Substitutions in a minibinder against a peptidase inhibitor family I36 protein

The target was a peptidase inhibitor family I36 protein from Streptomycetaceae.

Target sequence: MRTIIRRATAVAVAGVALTALAAGTADARAASGPWAGCPYGAVCVYPQNQDPAASPTDVFWSYGARNLSNQYGWHWVLNNQSGGAHARLCTGSGGAGCTYDMAAQNGVWADLTPINSITLDRP

Starting binder sequence: MTPEEERILDVIESAIALLEKAENGEPISLENALSNIGVLAFFLEEGYAEPFLTKEEREEAKEMIERFLKKMGVSREKLEEYSEPAFPLQ

Predicted starting complex, target first:
């Protein structure tokens, strides 16, 4: 796989603090509430090169393809949707050419440079 | 408060904050704004905002949305593409 996407659990800060990772992951995944400032029911994109402790730059609340603009380099993307809904990272606009799939309550630290849309998929 | 009401309120608060930023000339992500404001517009049309906003507040929110669309050059048809909430409603 040529993707540089790293799979992450609810411990979104894993690359920064390994011991805090284990404790934080269990709590965040166990709850149907906010996750690192990403509301339950939403997909969130975070600022380039920042931990999810920062406020998200995008909070997507609607099903469908959400086109990205000016999202270059590495970002956290958290899928905190309800109902087990998946989110996908896609190289084309409008949900074309999806290369990564996140189950609900999963996140990814990913190079969004080649990514032009995120889809919120109906479960 | 039920989980559904919590999510509805979260959207109302987020969308109104974005409408206020747009009116104040603060930078916003248009795609982010459309995703939040589209769902707010749906709530206003379908009655989901009635437990949280007075009639006066609902009318003001509708006017804010209209001003936002004019300012950003976005059609109502385009906004409707963002209106289906990504969570269940009763």
């Amino acid at each position: 796989m040529r993707t540089i996407i790293r799979r992450a659990t609810a411990v979104a800060v894993a690359g920064v603090a390994l011991t805090a990772l284990a404790a934080g992951t269990a709590d965040a995944r166990a709850a149907s509430g906010p996750w690192a400032g990403c509301p339950y029911g939403a997909v969130c994109v975070y600022p380039q090169n920042q931990d999810p402790a920062a406020s998200p730059t995008d909070v997507f609340w609607s099903y469908g393809a959400r086109n990205l603009s000016n999202q270059y380099g590495w970002h956290w993307v958290l899928n905190n949707q309800s109902g087990g809904a998946h989110a996908r990272l896609c190289t084309g606009s409008g949900g074309a050419g999806c290369t990564y799939d996140m189950a609900a309550q999963n996140g990814v630290w990913a190079d969004l440079t080649p990514i032009n849309s995120i889809t919120l998929d109906r479960p | 408060m039920t989980p559904e009401e919590e999510r509805i309120l979260d959207v109302i608060e987020s969308a109104i904050a974005l409408l206020e930023k747009a009116e104040n000339g603060e930078p916003i992500s248009l795609e982010n704004a459309l995703s939040n404001i589209g769902v707010l517009a749906f709530f206003l049309e379908e009655g989901y905002a009635e437990p949280f906003l007075t009639k006066e507040e609902r009318e003001e929110a509708k006017e804010m949305i209209e001003r936002f669309l004019k300012k950003m050059g976005v059609s109502r048809e385009k906004l409707e593409e963002y209106s289906e909430p990504a969570f269940p409603l009763q």

All structures and binding effects described here were computed, and none was measured.

Round 1 made the binder substitution P85Q, and the variant was predicted to bind far worse than the parent sequence (the best design so far, here the starting one). P85 lay in the binder's C-terminal loop and only grazed target W61, S62 and Y63, yet the variant could not be reliably placed on the target. Proline restricts the backbone, so it may have held the loop in shape for its neighbours E84 and A86, which both hydrogen-bonded to the target's main chain.

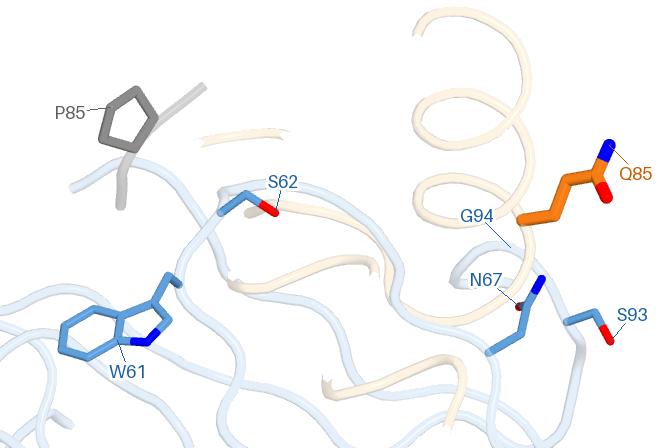
P85Q is shown near target W61, S62 and N67, with the old side chain in gray, the new one in orange and target residues in blue. In every panel, a dashed line is a polar contact in that particular model; the text counts only contacts that most of the models share.

Given Y82A in round 2, binding was expected to be about unaltered. Binder Y82, in helix 4, had rested against target R66 and hydrogen-bonded through its backbone to target S62. Alanine gave up the packing but kept the bond, which suggested that the ring contributed little. The substitution was not carried forward.

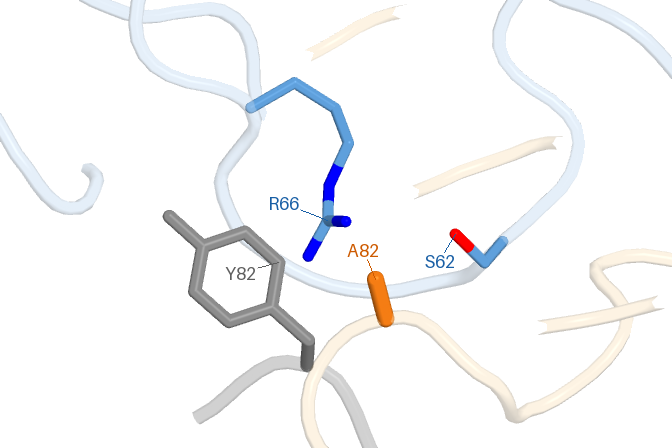
Y82A is shown with target S62 and R66.

Round 3 tried R7F/V11H/A15G in helix 1, a heavy loss for predicted binding. Binder R7 had packed against target Y40 and binder V11 against target W61, while A15 had no lasting contact. No dependable complex emerged. A polar histidine may have suited the tryptophan less than valine did, or glycine may have loosened the helix, but the effects could not be separated.

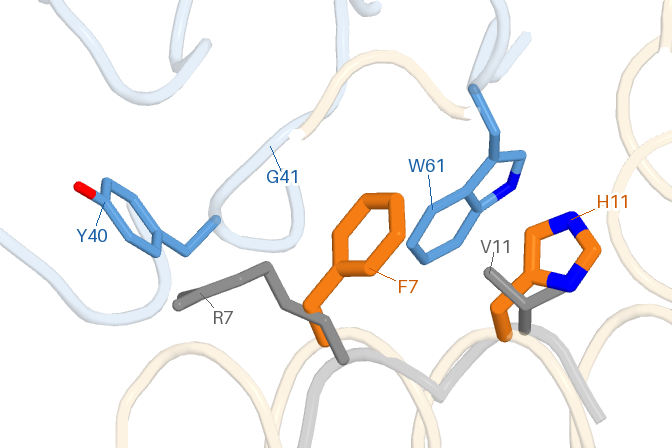
R7F and V11H are shown with target Y40, G41 and W61.

The R7M/D10E/E31Q variant of round 4 was expected to show weaker binding than the parent sequence. In helix 1, M7 still lay against target Y40 and also reached target S82, and E10 kept the contact with target W61. In helix 2, E31 had packed against target F60, R66 and N67 and bonded to the N67 backbone, whereas Q31 only brushed them. Binder Y82 also came away from target R66. Removing a negative charge beside that arginine was a plausible cause, although E31Q was never tested alone.

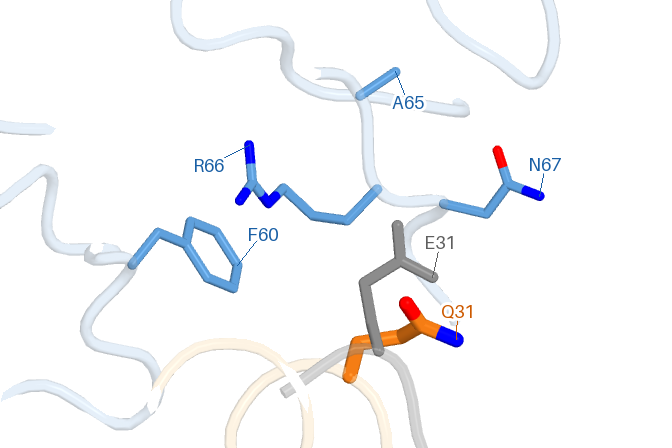
E31Q is shown with target F60, R66 and N67.

In round 5, the modelled binding of V11Q/N36A/A86P fell far short of the parent sequence's. All three original residues had touched target W61: V11 by packing, N36 by packing and hydrogen bonding, and A86 from backbone to backbone. The variant had no trustworthy pose. Alanine lacks asparagine's amide, glutamine is more polar than valine, and proline can disturb backbone pairing, so any of them could have been responsible.

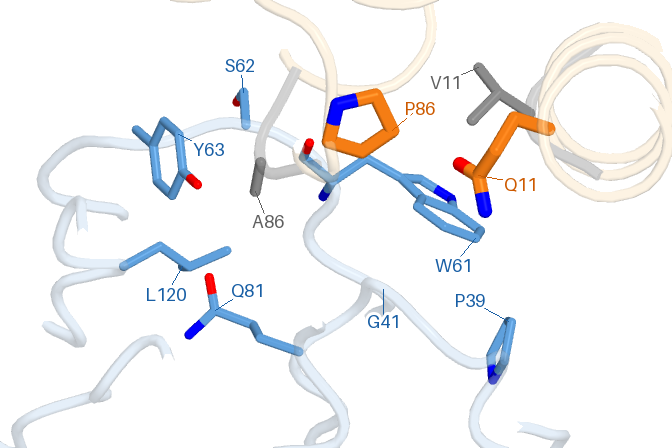
A86P and V11Q are shown with target W61, S62 and Y63.

With E84K in round 6, the model expected diminished binding. Binder E84, in the C-terminal loop, had formed a salt bridge with target R122, packed against target Y63 and paired with its backbone. The lysine variant's position on the target was uncertain, but reversing the charge probably turned an attraction to R122 into a repulsion.

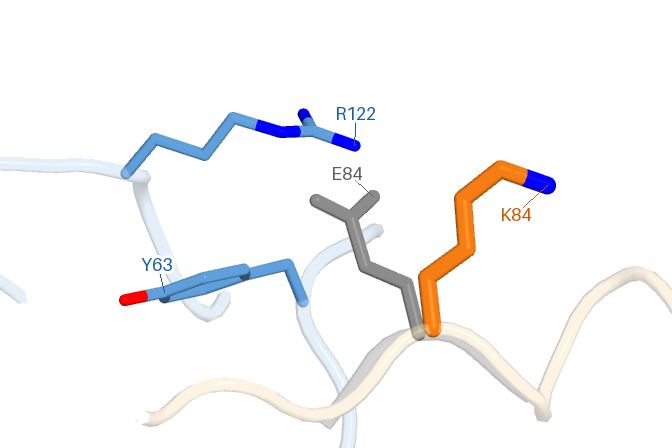
E84K is shown with target Y63 and R122.

Round 7 tested F87A, a loss for predicted binding. The phenylalanine, also in the C-terminal loop, had leaned on target W61, while alanine only skimmed target G41, Y63 and S82. Other contacts shifted too: binder P3 met target S32 and Y40, binder R7 moved from target Y40 to W61, and binder S29 lost its hydrogen bond to target D58. The new contacts apparently did not make up for the missing ring and bond.

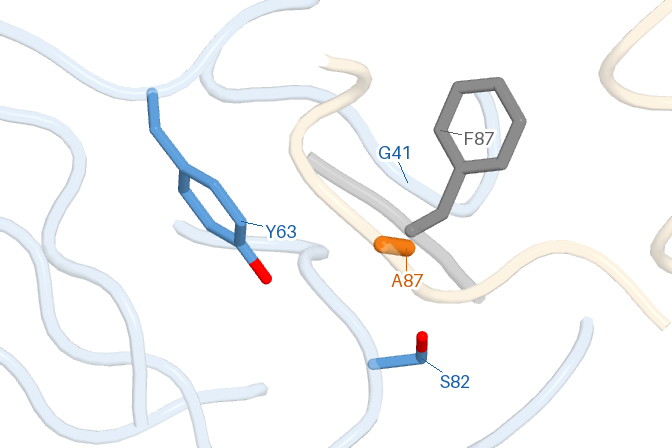
F87A is shown with target G41, Y63 and S82.

The N36L variant of round 8 was expected to bind much more weakly than the parent sequence. From helix 2, N36 had hydrogen-bonded to the backbone of target V59 and to target W61, against which it also packed. Leucine is similar in size, but its side chain cannot form hydrogen bonds, and the variant found no convincing fit. The position therefore seemed to need the amide as well as the bulk.

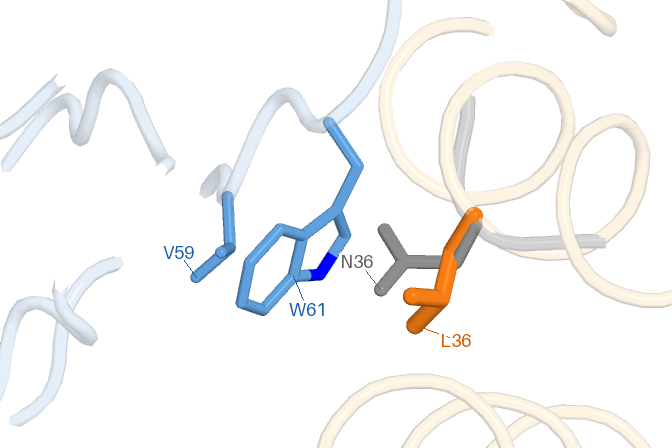
N36L is shown with target V59 and W61.

In round 9, S29Y/P85W/A86M underperformed the parent sequence in predicted binding by a wide margin. Binder S29 had bonded to target D58, and binder A86 had nestled against target S62 and Y63, with P85 beside it. All three loop positions received larger side chains, and no reliable pose remained. Crowding was one possible cause, and losing the proline, already costly in round 1, was another.

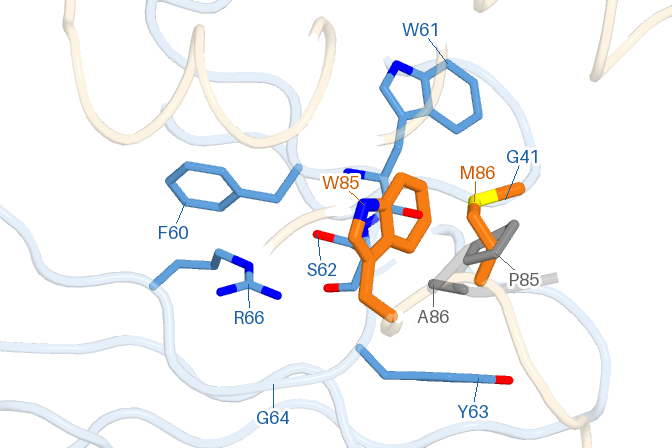
A86M and P85W are shown with target W61, S62 and Y63.

Given F42D/A61L/Y82H in round 10, the model expected greatly diminished binding. Binder F42 in helix 2 and binder A61 in helix 3 had made no persistent target contact, and the ring of binder Y82 had looked dispensable in round 2. The old contacts thus did not explain the result, and the new complex was too uncertain to read. A disturbance of the binder's own fold was possible.

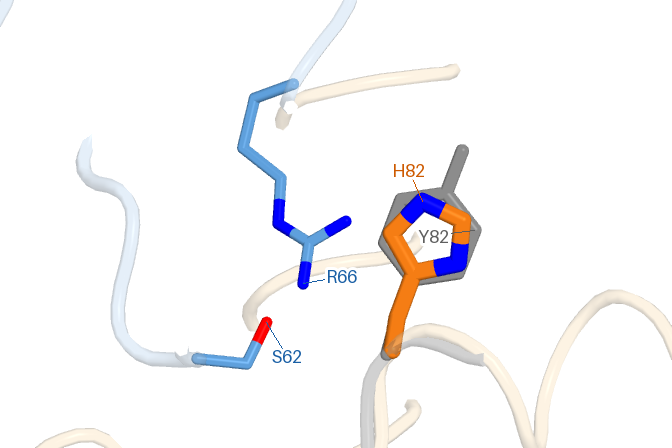
Y82H is shown with target S62 and R66.

Round 11 made S35F, a severe setback for modelled binding. This helix 2 serine had sat against target F60 and hydrogen-bonded to target S62 and the backbone of target W61. The variant could not be positioned with any certainty. Phenylalanine removed the hydroxyl and was probably too large for a site so close to the target's main chain.

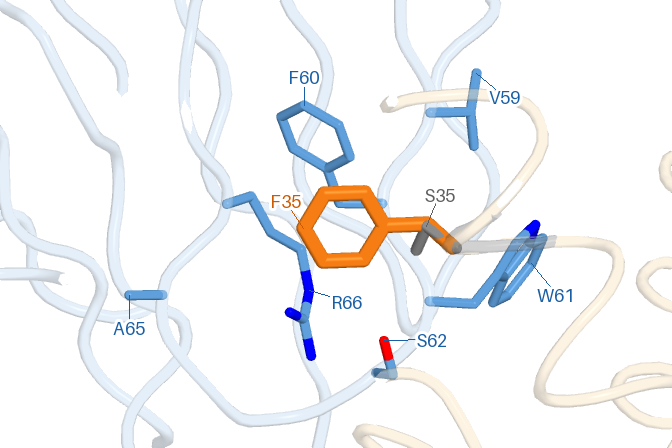
S35F is shown with target F60, W61, S62 and R66.

The M64R variant of round 12 was expected to show stronger binding than the parent sequence. Binder position 64 lay in helix 3, and neither methionine nor arginine kept up any contact with the target, so the interface offered no explanation. The effect may have been indirect, through the binder's helix packing or overall charge. M64R became part of the parent sequence.

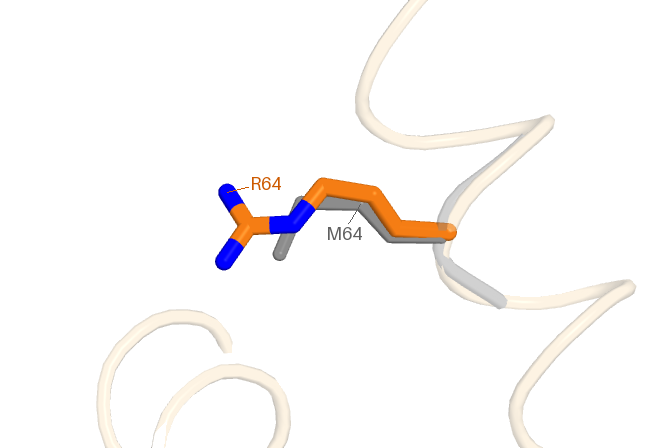
M64R is shown with no target residue close enough to be drawn.

In round 13, the predicted binding of E84N trailed that of the parent sequence. Asparagine preserved the backbone pairing with target Y63, but lost the packing against that residue and the salt bridge to target R122. Binder V39 also parted from target S62. Together with E84K, this suggested that the backbone bond alone was not enough and that the negative charge mattered.

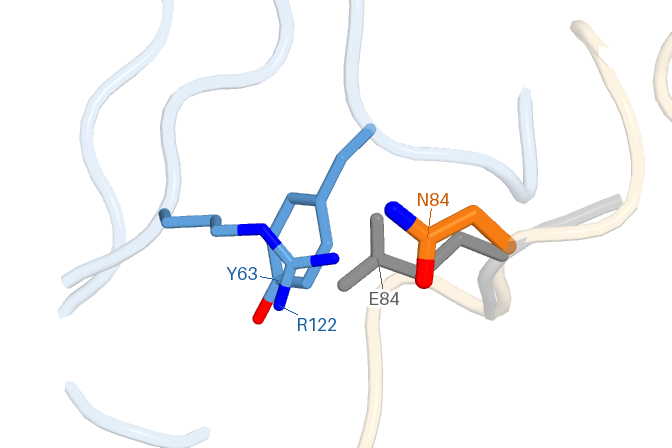
E84N is shown with target Y63 and R122.

With E31K/E81Y/E84I in round 14, binding was expected to drop sharply. In the parent sequence, E31 had packed against target R66 and N67, E81 had bonded through its backbone to target R66, and E84 had paired with target R122. The variant gave no credible complex. Removing three acids near target arginines, and making one of those positions positive, probably spoiled the charge match, though no single substitution could be blamed.

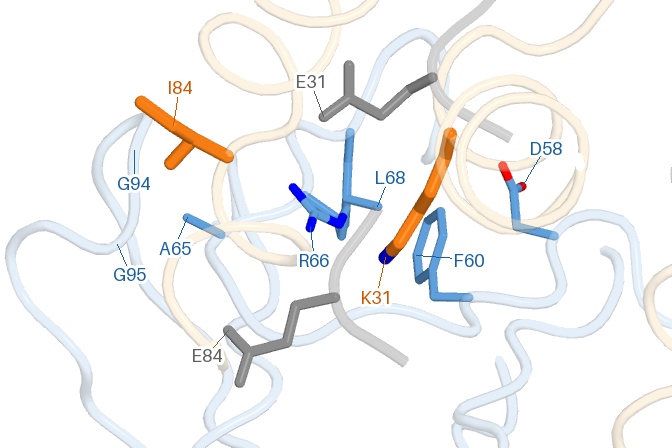
E84I and E31K are shown with target D58, F60 and R66.

Round 15 tried D10L/P51Q/P85M, a large loss for computed binding. Binder D10 had lain against target W61, P51 had occupied a loop without stable target contact, and P85 had touched the target only lightly. The variant's placement was unresolved. Every variant that replaced P85 had now fared much worse, consistent with a role in shaping the loop, although the other substitutions may have contributed here.

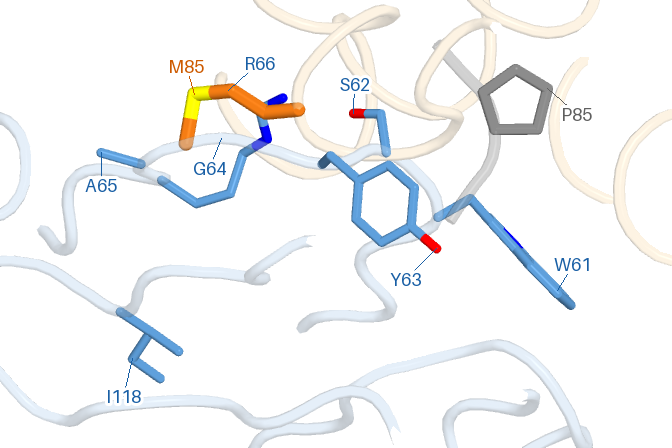
P85M is shown with target W61, S62 and Y63.

The R7Y/D10K/S14M variant of round 16 was expected to bind more strongly than the parent sequence. All three positions lay along one face of helix 1. Where R7 had packed against target Y40, Y7 lay against target G41 and W61 and hydrogen-bonded to the W61 backbone. K10 kept the contact with target W61 and added target P39. M14 reached target V59 and W61, whereas serine had scarcely met the tryptophan. Elsewhere, binder P3 gained target Y40, and binder F87 left target W61 for target Y40 and S82.

The aromatic ring and the longer side chains at 10 and 14 probably enclosed target W61 more fully. Tyrosine also offered a hydroxyl that the phenylalanine of round 3 lacked, but neither round isolated position 7, so the credit belonged to the set. All three substitutions joined M64R in the parent sequence.

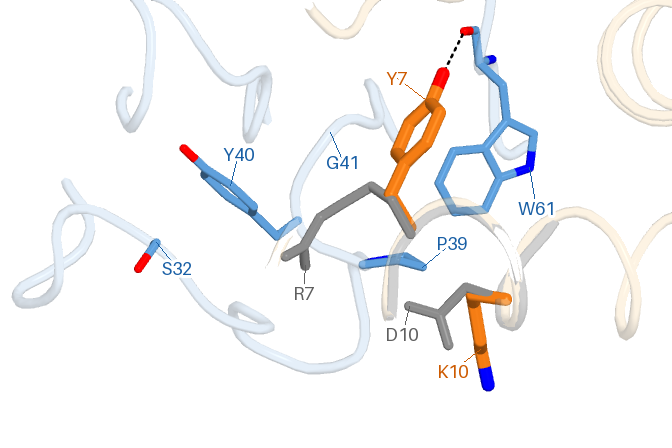
R7Y and D10K are shown with target P39, Y40, G41 and W61.

In round 17, the modelled binding of N36K fell far below that of the parent sequence. Binder N36 had still been hydrogen-bonded to target W61 and the backbone of target V59, and with lysine there was no well-defined pose. Lysine is longer, charged and unable to accept a hydrogen bond with its side chain. Since leucine had also fared badly, the site appeared to depend on the geometry of a short, neutral amide.

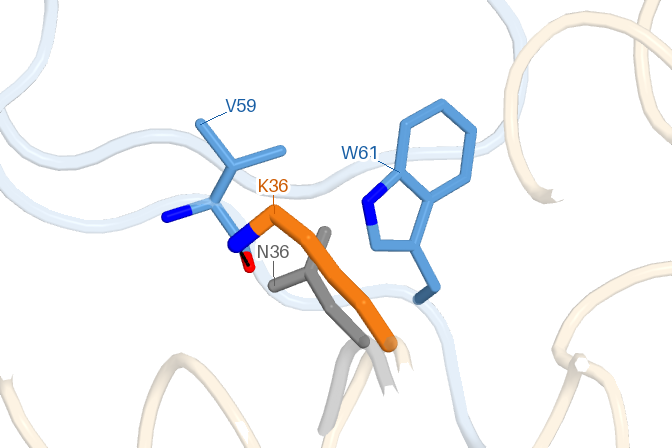
N36K is shown with target V59 and W61.

Given S35D in round 18, the model expected improved binding. In the parent sequence, S35 had packed against target F60 and bonded to the backbone of target W61. Aspartate kept both interactions, added packing against target W61 and R66, hydrogen-bonded to the backbone and side chain of target S62, and formed a salt bridge with R66. Unlike phenylalanine, it was apparently compact enough to fit, while placing a carboxylate among hydrogen-bond donors and beside a positive charge. S35D was carried forward.

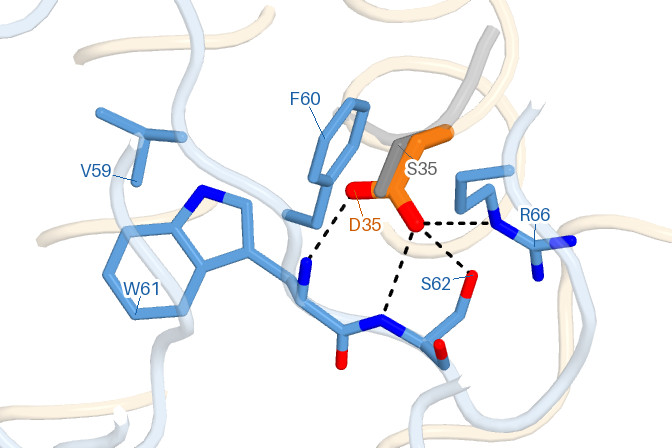
S35D is shown with target F60, W61, S62 and R66.

Round 19 tested E84D, which was about neutral for predicted binding. Although shorter than glutamate, aspartate retained the salt bridge to target R122, along with the packing and backbone pairing at target Y63. Set against the lysine and asparagine variants, this implied that charge mattered more than length here. The parent sequence kept E84.

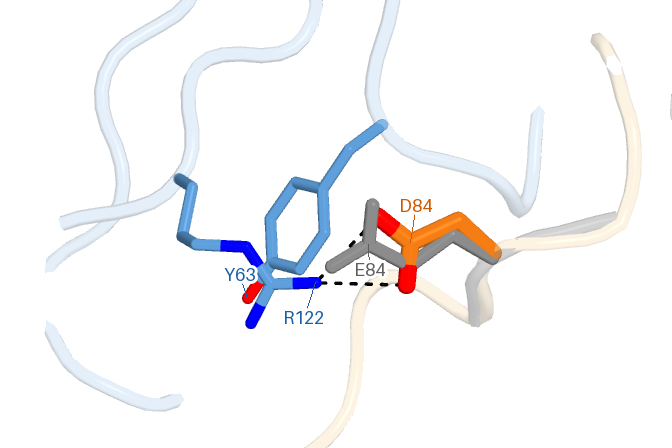
E84D is shown with target Y63 and R122.

The best design overall was the one from round 18, carrying R7Y/D10K/S14M/S35D/M64R. It was predicted to bind far better than the starting design, and its interface was modelled with confidence.

Final binder sequence: MTPEEEYILKVIEMAIALLEKAENGEPISLENALDNIGVLAFFLEEGYAEPFLTKEEREEAKERIERFLKKMGVSREKLEEYSEPAFPLQ

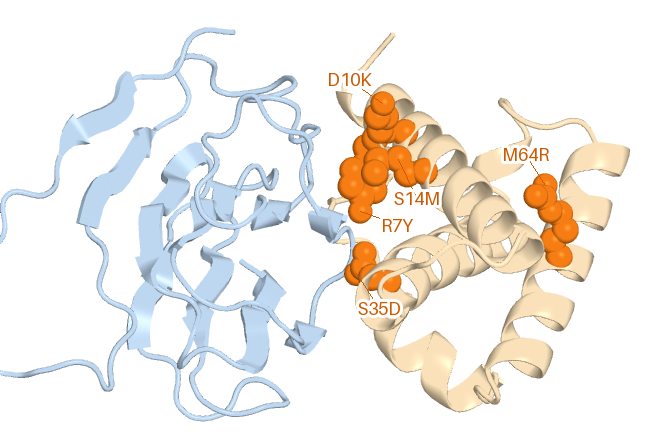
The whole final complex is shown with the target in pale blue, the binder in pale orange and the side chains that differ from the start as orange spheres.

Taken together, the predictions favored a binder that surrounded target W61 and hydrogen-bonded to the target backbone from V59 to Y63. On binder helix 1, that meant side chains with enough reach and nonpolar surface to cover the tryptophan and its neighbours, as Y7, K10 and M14 did as a set alongside V11. On helix 2, it meant compact polar residues, with aspartate at 35 and asparagine at 36. Acids were favored opposite the target's arginines: binder D35 and probably E31 at target R66, and either glutamate or aspartate at binder position 84 for target R122. The binder's C-terminal loop did best with proline at 85 and phenylalanine at 87, with A86 pairing with the target backbone between them. Arginine was favored at binder position 64 for no reason visible at the interface, and the ring at binder position 82 appeared optional. The binder changes that the predictions argued against were a bulky ring at 35, a hydrophobic or positive replacement at 36, a neutral or positive residue at 84, loss of the proline at 85 and truncation of the side chain at 87.